# Fitting a nanobody to a helix-turn-helix protein

A single tyrosine stands out among the aliphatic and charged side chains of the site considered here, a patch of strands bordered by helices. The target is a helix-turn-helix domain-containing protein from Wohlfahrtiimonas, and the binder is a nanobody.

Target sequence: MTKKSLTNKLVYMLDILSHTSLNKLEAPRYGDTCINSTKSELEAKGCKFDHVDEMIPNRFGSESKFRRYYLIFIPEHLQKELDEYRKEKSAQPSKVKAPHSGTK

Starting nanobody: QVQLQESGGGLVQAGGSLRLSCAASGISGEILFRAWYRQTPGKQRERIAIITKKGKTYYVDSVKGRFTISRDDAKNTMYLQMNSLIPEDTAVYYCNLLLLVGGPVGDFWGRGTQVTVSS

Predicted structure:
Amino acid sequence: MTKKSLTNKLVYMLDILSHTSLNKLEAPRYGDTCINSTKSELEAKGCKFDHVDEMIPNRFGSESKFRRYYLIFIPEHLQKELDEYRKEKSAQPSKVKAPHSGTK
Amino acid sequence: QVQLQESGGGLVQAGGSLRLSCAASGISGEILFRAWYRQTPGKQRERIAIITKKGKTYYVDSVKGRFTISRDDAKNTMYLQMNSLIPEDTAVYYCNLLLLVGGPVGDFWGRGTQVTVSS
Repeated sequence: MTKKSLTNKLVYMLDILSHTSLNKLEAPRYGDTCINSTKSELEAKGCKFDHVDEMIPNRFGSESKFRRYYLIFIPEHLQKELDEYRKEKSAQPSKVKAPHSGTK
Repeated sequence: QVQLQESGGGLVQAGGSLRLSCAASGISGEILFRAWYRQTPGKQRERIAIITKKGKTYYVDSVKGRFTISRDDAKNTMYLQMNSLIPEDTAVYYCNLLLLVGGPVGDFWGRGTQVTVSS
């Protein structure tokens, strides 16, 4: 009997984070309304992240600080789940093209 | 403008070694993160090795103990030493930099170099 550690949302976001870094302005484009929670959940399962604080100009002539997360390590058991997700995504691309809303 | 160029790929027999290099030019800022990725046809790009700005390294299990990421800050060059190569290592290898440039973070990629491991 095989247990999955990751929800569909978490494995989707793990796939995204394995290719790019995100701050909280960017994460909603992928349907993730709380990147800090996503990062914390993945860390609790063994992933490692680092971060940098970005200063991004705002419309009022100053700068706002946003934390950018980048994934630096995926443990083997999660990499196996990611690999399986990627096989399924490749075979059925319409199923994983866009996550549904976060109302669930 | 930041540009990355990989070199050192080629054809090698199983059990052999290669050293990949990634030369960076146009760096004006702090390098936060250096990585090597690889991609086989029909699969997504896989990150296989990372060196952080503090010098700590991380590897995927499939390459751990065989591959070593390193850097030469004086030459703005990073390396991937690849030992005990197996046919499953056949891929296009890409270098990647994450750079803090004045405020926002920039994500930069090389064009890739082919590594082919024959049995």

All structures and outcomes here come from computation, and none was measured in an experiment. Each candidate is built on, and compared with, the best design so far, called the baseline. Replacements are always in the binder, whose variable loops are CDR1, CDR2 and CDR3. Numbering is sequential along each chain and follows no antibody scheme.

## Candidate 1

Problem: I50L alters CDR2, while P104N and V105K make CDR3 more polar. The starting nanobody has no reliable placement on the target, so the old contacts are unknown. What happens?

Solution: The combination is predicted to be harmful and is dropped. The placement remains uncertain, so contacts cannot explain why.

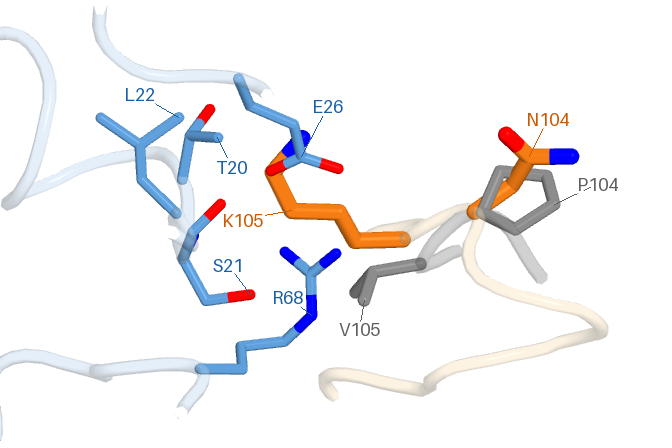
V105K and P104N near target Ser21, Glu26 and Arg68, with the old binder overlaid on the new pose, old side chains gray, new ones orange and target residues blue. In every panel, a dashed line is a polar contact in that particular model; only those that persist from model to model count as bonds in the text.

## Candidate 2

Problem: K56E reverses a charge in CDR2, where the lysine's contacts are likewise unknown. How does the model respond?

Solution: The modelled interface improves, and this becomes the baseline. The nanobody now has a defined position, with Glu56 grazing target Lys48. Removing a positive charge near that lysine may relieve repulsion.

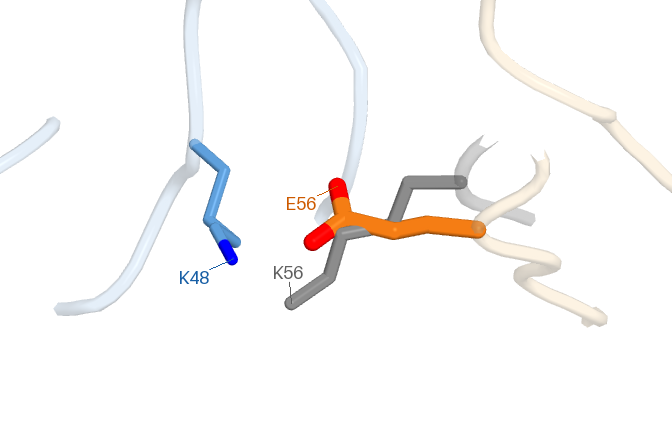
K56E beside target Lys48.

## Candidate 3

Problem: L32G and F33I change CDR1, where Leu32 rests against target Val52 and Tyr70, and Phe33 against Tyr70. P104I replaces a proline that brushes target Glu54. What follows?

Solution: The modelled interface deteriorates, and the baseline stays. No dependable pose remains. Lost hydrophobic cover over target Tyr70 is a plausible cause, though the three replacements cannot be separated.

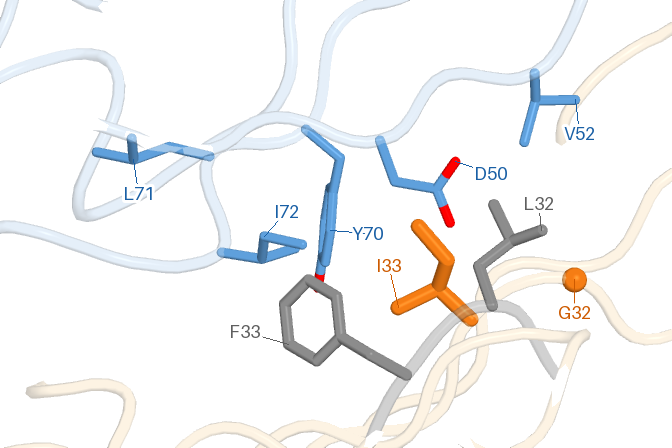
F33I and L32G near target Val52, Tyr70 and Ile72.

## Candidate 4

Problem: I50L reshapes a side chain lying against target Ile72. D107G removes a CDR3 aspartate with no lasting target contact. How does the pair fare?

Solution: It is predicted to be very harmful, leaving the nanobody without a clear position. Leucine may fit target Ile72 poorly, or glycine may loosen CDR3.

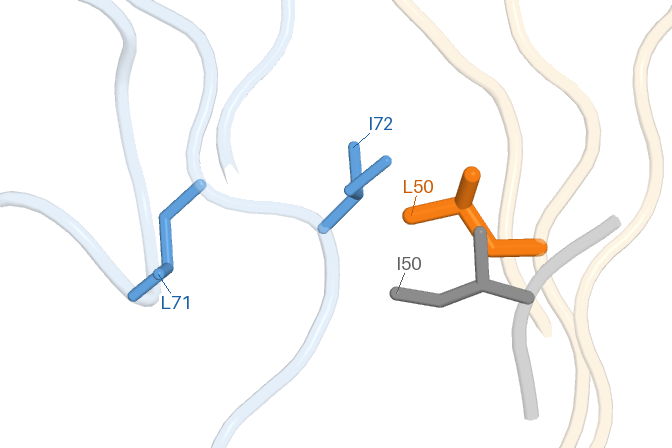
I50L beside target Leu71 and Ile72.

## Candidate 5

Problem: G29S in CDR1 and V101E in CDR3 change residues with no steady target partner. P104R replaces the proline at the edge of target Glu54. What is the effect?

Solution: The modelled interface improves greatly, and all three enter the baseline. Arg104 forms a salt bridge with target Glu54 and lies against Ile56, while binder Gln44 gains a hydrogen bond to target Asp15. Ser29 and Glu101 make no steady target contact, so arginine, with its charged tip and long aliphatic stem, is the likeliest contributor, although this candidate does not isolate it.

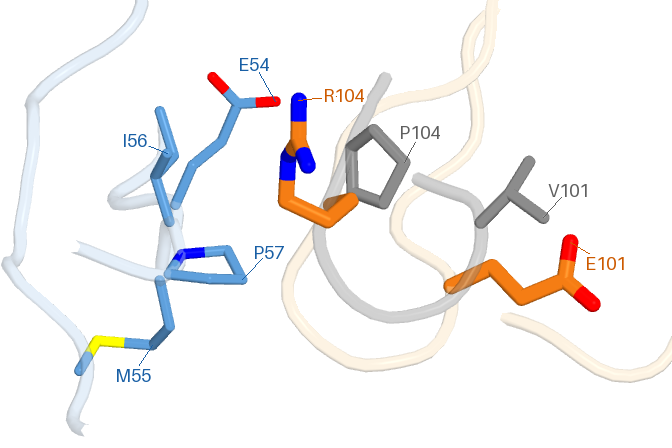
P104R and V101E with target Glu54, Met55 and Ile56.

## Candidate 6

Problem: T52D replaces a CDR2 threonine that sits against target Ile72. L99V shortens a CDR3 residue lacking any stable target contact. Which way does the prediction move?

Solution: The pair is predicted to be helpful and joins the baseline. Asp52 lightly touches target Lys48 and Ile72, and Val99 finds no steady partner. Extra negative charge near Lys48 may be the reason, though no salt bridge appears.

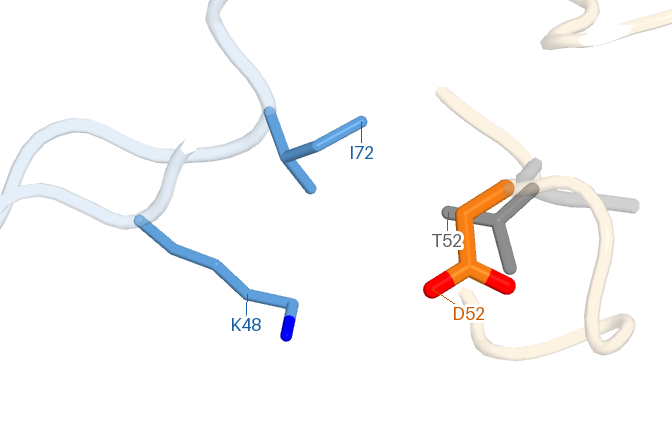
T52D with target Lys48 and Ile72.

## Candidate 7

Problem: G103S adds a side chain to a CDR3 glycine that shares a backbone-to-backbone hydrogen bond with target Met55. What does serine do?

Solution: The modelled interface deteriorates sharply, so glycine stays. Serine keeps that bond, adds another to the backbone of target Met55 and nestles against that residue, so the contacts do not explain the loss. Perhaps the loop needs a backbone shape that glycine adopts more easily.

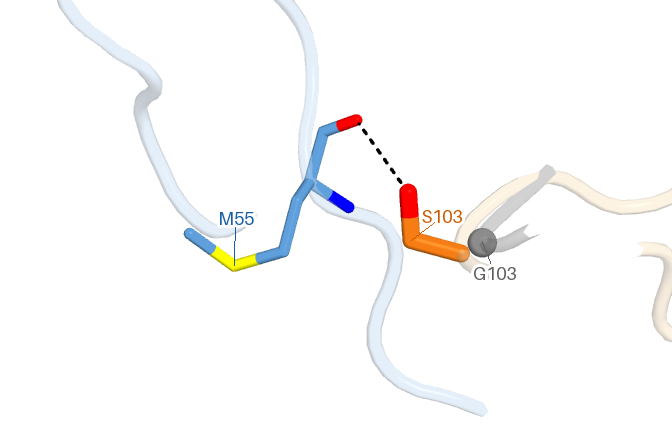
G103S beside target Met55.

## Candidate 8

Problem: K53H, Y58E and V105Q come together. In CDR2, Lys53 skims target Asp50, His51 and Tyr70, and Tyr58 lies across target Lys48, Ile72 and Phe73. Val105 rests on target Glu54 and Arg68, and its backbone hydrogen-bonds to Glu54. What results?

Solution: The set is predicted to be very harmful, and the pose becomes unreliable. Trading an aromatic ring and a compact valine for flexible polar side chains may weaken packing in both loops.

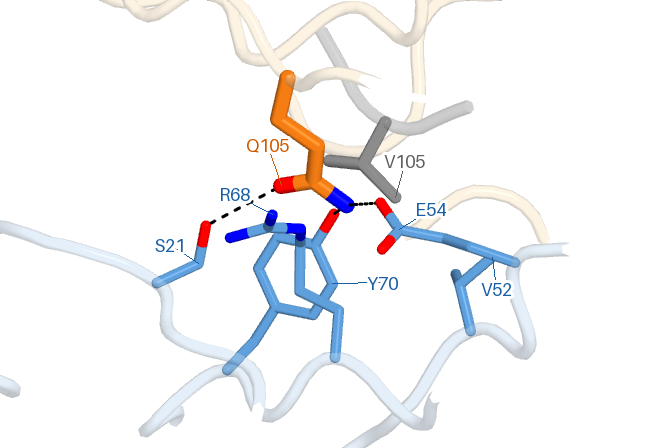
V105Q among target Val52, Glu54 and Arg68.

## Candidate 9

Problem: Y58S removes the ring lying on target Lys48, Ile72 and Phe73, while V105F puts a ring where valine meets target Glu54 and Arg68. How does the exchange turn out?

Solution: The modelled interface deteriorates severely, with no trustworthy placement. Serine is probably too small to cover the tyrosine's patch, and phenylalanine may crowd the valine's space.

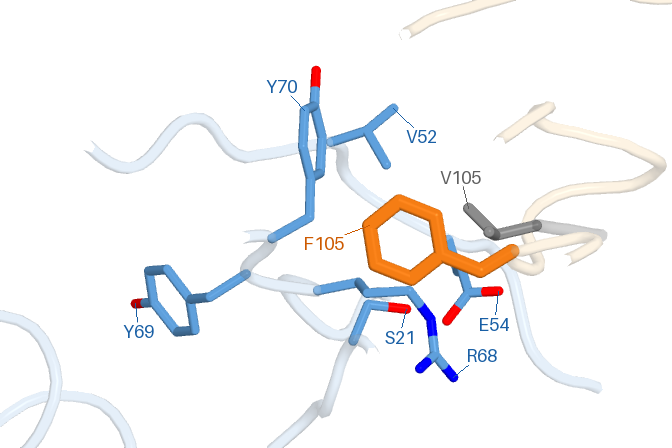
V105F near target Glu54, Arg68 and Tyr70, with the candidate overlaid on the baseline pose.

## Candidate 10

Problem: L32I changes the leucine on target Val52 and Tyr70. R104S replaces the arginine on target Glu54 and Ile56, and V105I lengthens the valine on Glu54 and Arg68. What is predicted?

Solution: Together they are predicted to be highly harmful, and the defined pose is lost. Serine cannot form the salt bridge, which makes it the main suspect, but either isoleucine could contribute.

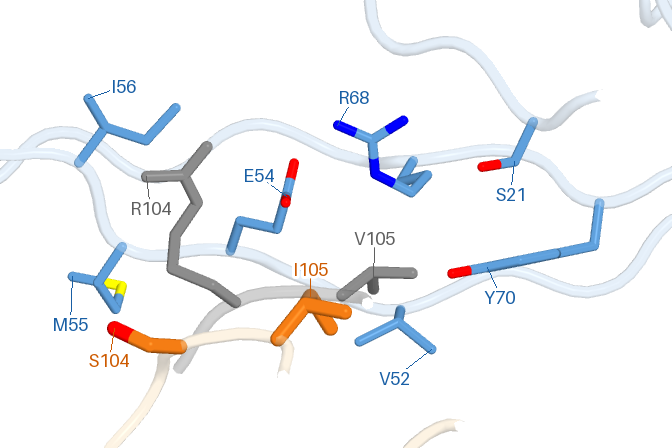
V105I and R104S with target Glu54, Ile56 and Arg68.

## Candidate 11

Problem: Y58F takes the hydroxyl from the ring on target Lys48, Ile72 and Phe73. R104Y puts a ring where arginine meets target Glu54 and Ile56. How do these aromatics fare?

Solution: The modelled interface deteriorates greatly and has no settled arrangement. Phenylalanine preserves the ring at 58, so the lost charge at 104 seems the likelier cause, though the hydroxyl may matter too.

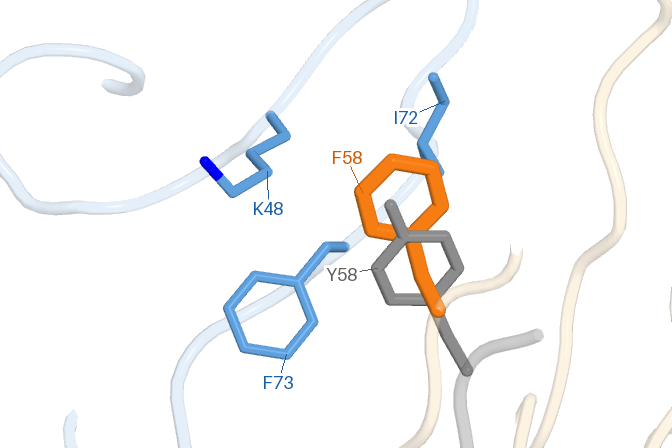
Y58F with target Lys48, Ile72 and Phe73.

## Candidate 12

Problem: K53Y replaces the lysine grazing target Asp50, His51 and Tyr70. Y58Q replaces the tyrosine on target Lys48, Ile72 and Phe73, and V105K the valine on target Glu54 and Arg68. What happens?

Solution: The trio is predicted to be very harmful. The nanobody sits differently: Lys105 forms a salt bridge with target Asp50, Gln58 retains only target Phe73, and Tyr53 has no steady partner. The new salt bridge apparently cannot repay the loss of the earlier arrangement.

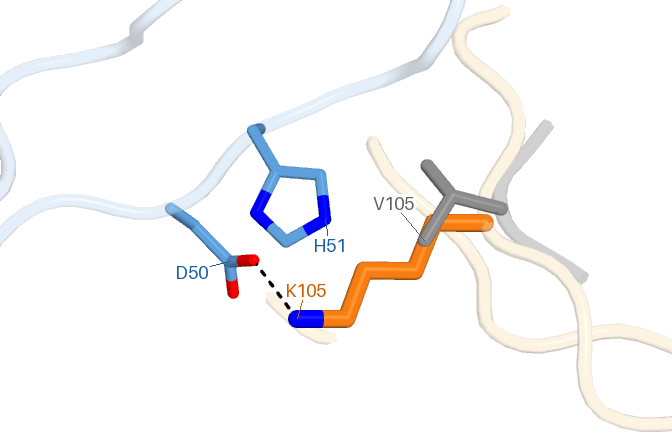
V105K near target Asp50 and His51, with the old binder overlaid on the candidate's pose.

## Candidate 13

Problem: Y59S shrinks a CDR2 tyrosine that just reaches target Phe73. V105R replaces the valine against target Glu54 and Arg68. What does the model make of them?

Solution: The modelled interface deteriorates steeply, and the nanobody cannot be placed reliably. Arginine might be attracted to target Glu54, but it also brings bulk and like charge toward Arg68. The missing ring at 59 may share the blame.

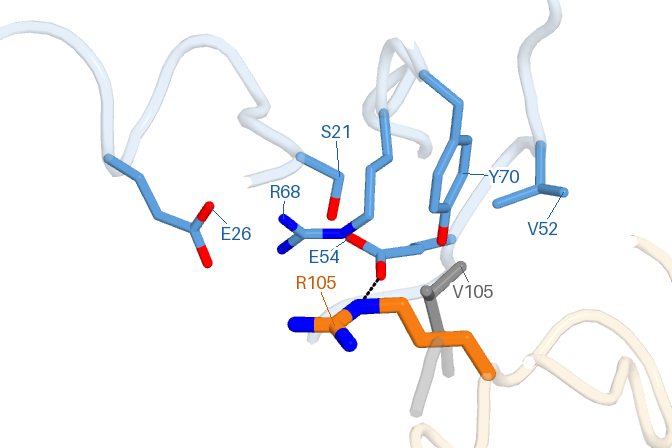
V105R among target Glu26, Glu54 and Arg68.

## Candidate 14

Problem: R104F alone replaces the arginine that pairs with target Glu54 and leans on Ile56. How does a hydrophobic ring compare?

Solution: Phenylalanine is predicted to be very harmful, with no convincing pose. It could in principle cover target Ile56, so hydrophobic bulk seems no substitute for the charge pairing.

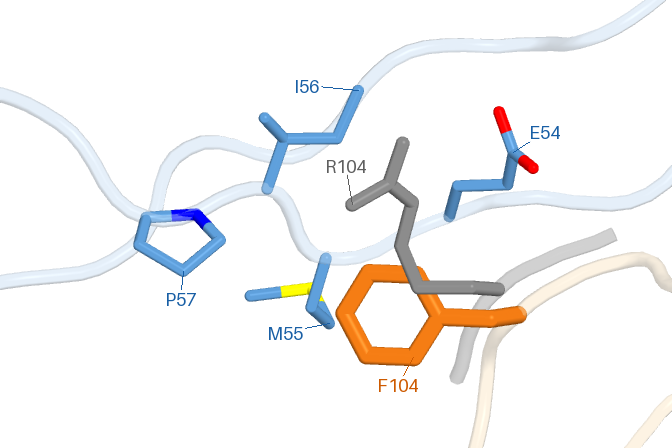
R104F with target Glu54, Ile56 and Pro57.

## Candidate 15

Problem: F33T puts a small polar residue in place of the CDR1 ring that touches target Tyr70. What changes?

Solution: The replacement is predicted to be harmless but brings no clear gain, so the baseline keeps Phe33. Thr33 still contacts target Tyr70, suggesting that a ring is optional here. Binder Arg47 gains a hydrogen bond to the backbone of target Ile72, while binder Tyr37 loses one to the backbone of target Ser18, and these may offset each other.

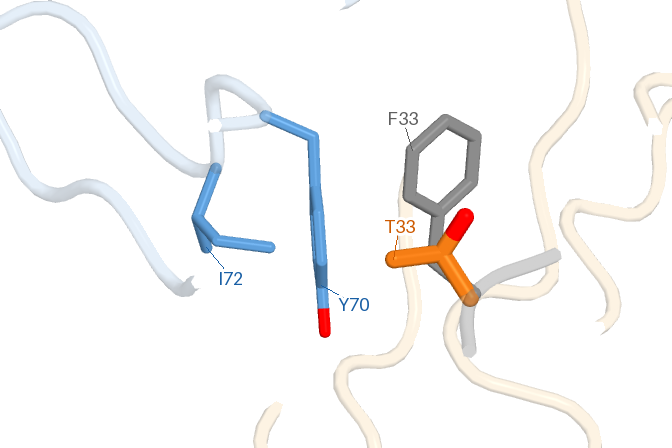
F33T beside target Tyr70 and Ile72.

## Candidate 16

Problem: R104A trims the arginine on target Glu54 and Ile56 to a methyl group. What is the outcome?

Solution: The modelled interface deteriorates drastically, and the placement becomes uncertain. Alanine offers neither charge nor reach, so it probably forfeits both contacts.

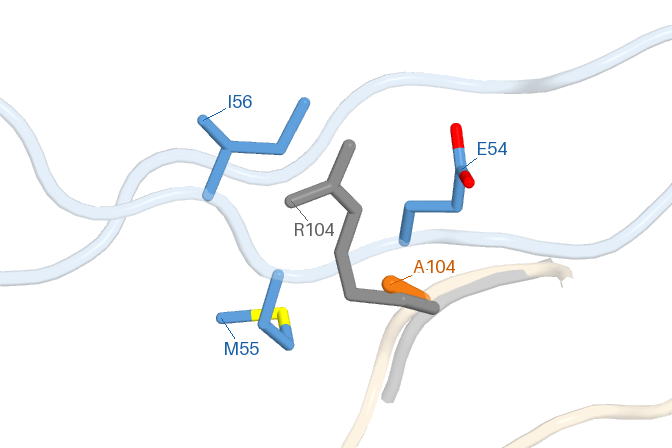
R104A with target Glu54, Met55 and Ile56.

## Candidate 17

Problem: E56A removes a glutamate that now has no steady target contact. L100F enlarges a CDR3 leucine on target Val52, and R104P restores proline where arginine meets target Glu54 and Ile56. How does this set fare?

Solution: It is predicted to be strongly harmful and yields no reliable pose. Losing the salt bridge probably matters, but an earlier baseline held a pose with Pro104, so the other replacements may contribute.

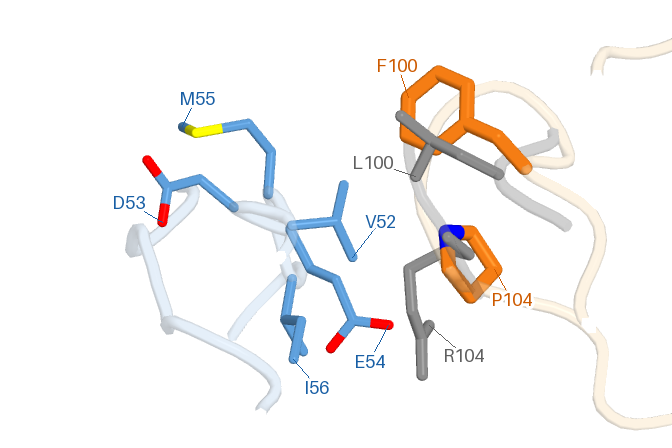
L100F and R104P near target Val52, Glu54 and Ile56.

## Candidate 18

Problem: L98N exchanges a CDR3 leucine resting on target Tyr70 for a polar residue of similar size. What follows?

Solution: The modelled interface deteriorates greatly, leaving no well-defined pose. The tyrosine ring probably favors a nonpolar neighbor at this position, where an amide would shed water without finding hydrogen-bond partners.

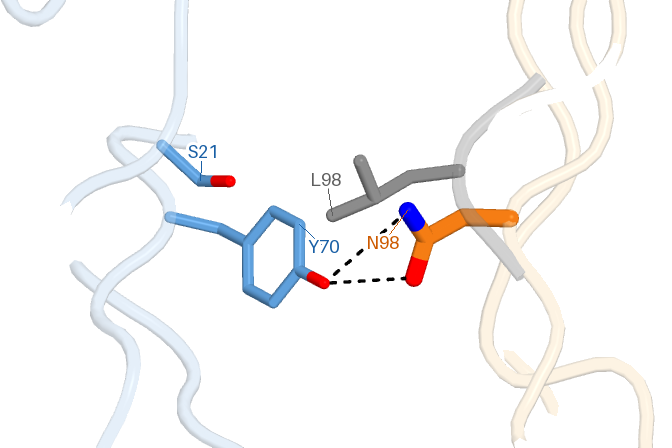
L98N with target Ser21 and Tyr70.

## Candidate 19

Problem: L100V shortens the leucine on target Val52, and V105M lengthens the valine on target Glu54 and Arg68. Both stay hydrophobic. What is the result?

Solution: The pair is predicted to be very harmful, and the baseline stays. The nanobody loses its clear placement, which suggests that shape matters at one or both positions.

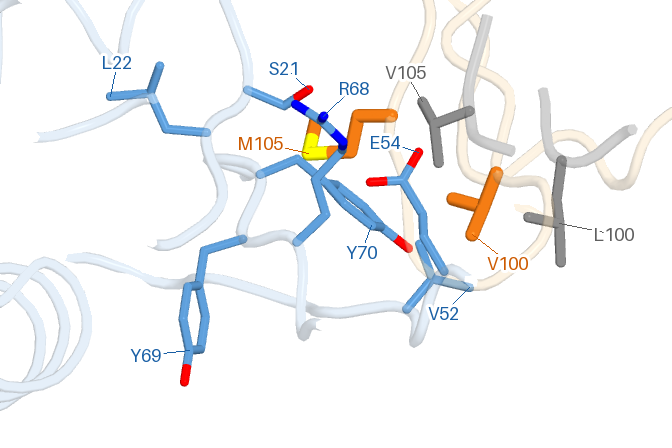
V105M and L100V near target Val52, Glu54 and Arg68, with the candidate overlaid on the baseline pose.

## The resulting design

Candidate 6 is the best overall, carrying G29S, T52D, K56E, L99V, V101E and P104R. Its interface is modelled with confidence and is predicted to be far better than that of the starting nanobody.

Final sequence: QVQLQESGGGLVQAGGSLRLSCAASGISSEILFRAWYRQTPGKQRERIAIIDKKGETYYVDSVKGRFTISRDDAKNTMYLQMNSLIPEDTAVYYCNLLVLEGGRVGDFWGRGTQVTVSS

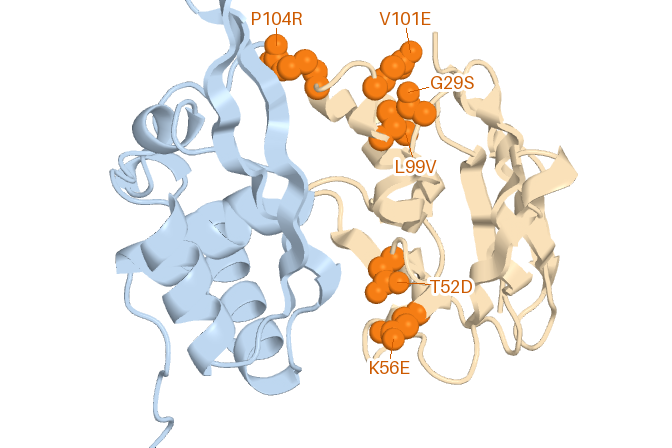
The whole final complex, with the target pale blue, the binder pale orange and side chains that differ from the start as orange spheres.

## What this target wants from a binder

In CDR3, the predictions favor arginine at 104, reaching target Glu54 and Ile56, glycine at 103 against the backbone of target Met55, and nonpolar leucine at 98 on target Tyr70. Single replacements support all three choices.

They also favor aliphatic Leu32 and Leu100 on target Val52, Ile50 on target Ile72, aromatic Tyr58 across target Lys48, Ile72 and Phe73, and compact Val105 beside target Glu54 and Arg68. These preferences are less certain because the positions change only in combinations. Position 33 accepts threonine as well as phenylalanine.

Near target Lys48, the models prefer an acidic residue at binder position 56 and possibly at 52. The framework also takes part, with hydrogen bonds from Tyr37 and Arg47 to the backbones of target Ser18 and Leu71, respectively, and from Gln44 to target Asp15 and Lys89.

The predictions argue against removing the charge at 104, adding a side chain at 103 or making 98 polar, and more tentatively against enlarging 105 or replacing Tyr58. An added hydrogen bond or salt bridge does not by itself make a better modelled interface.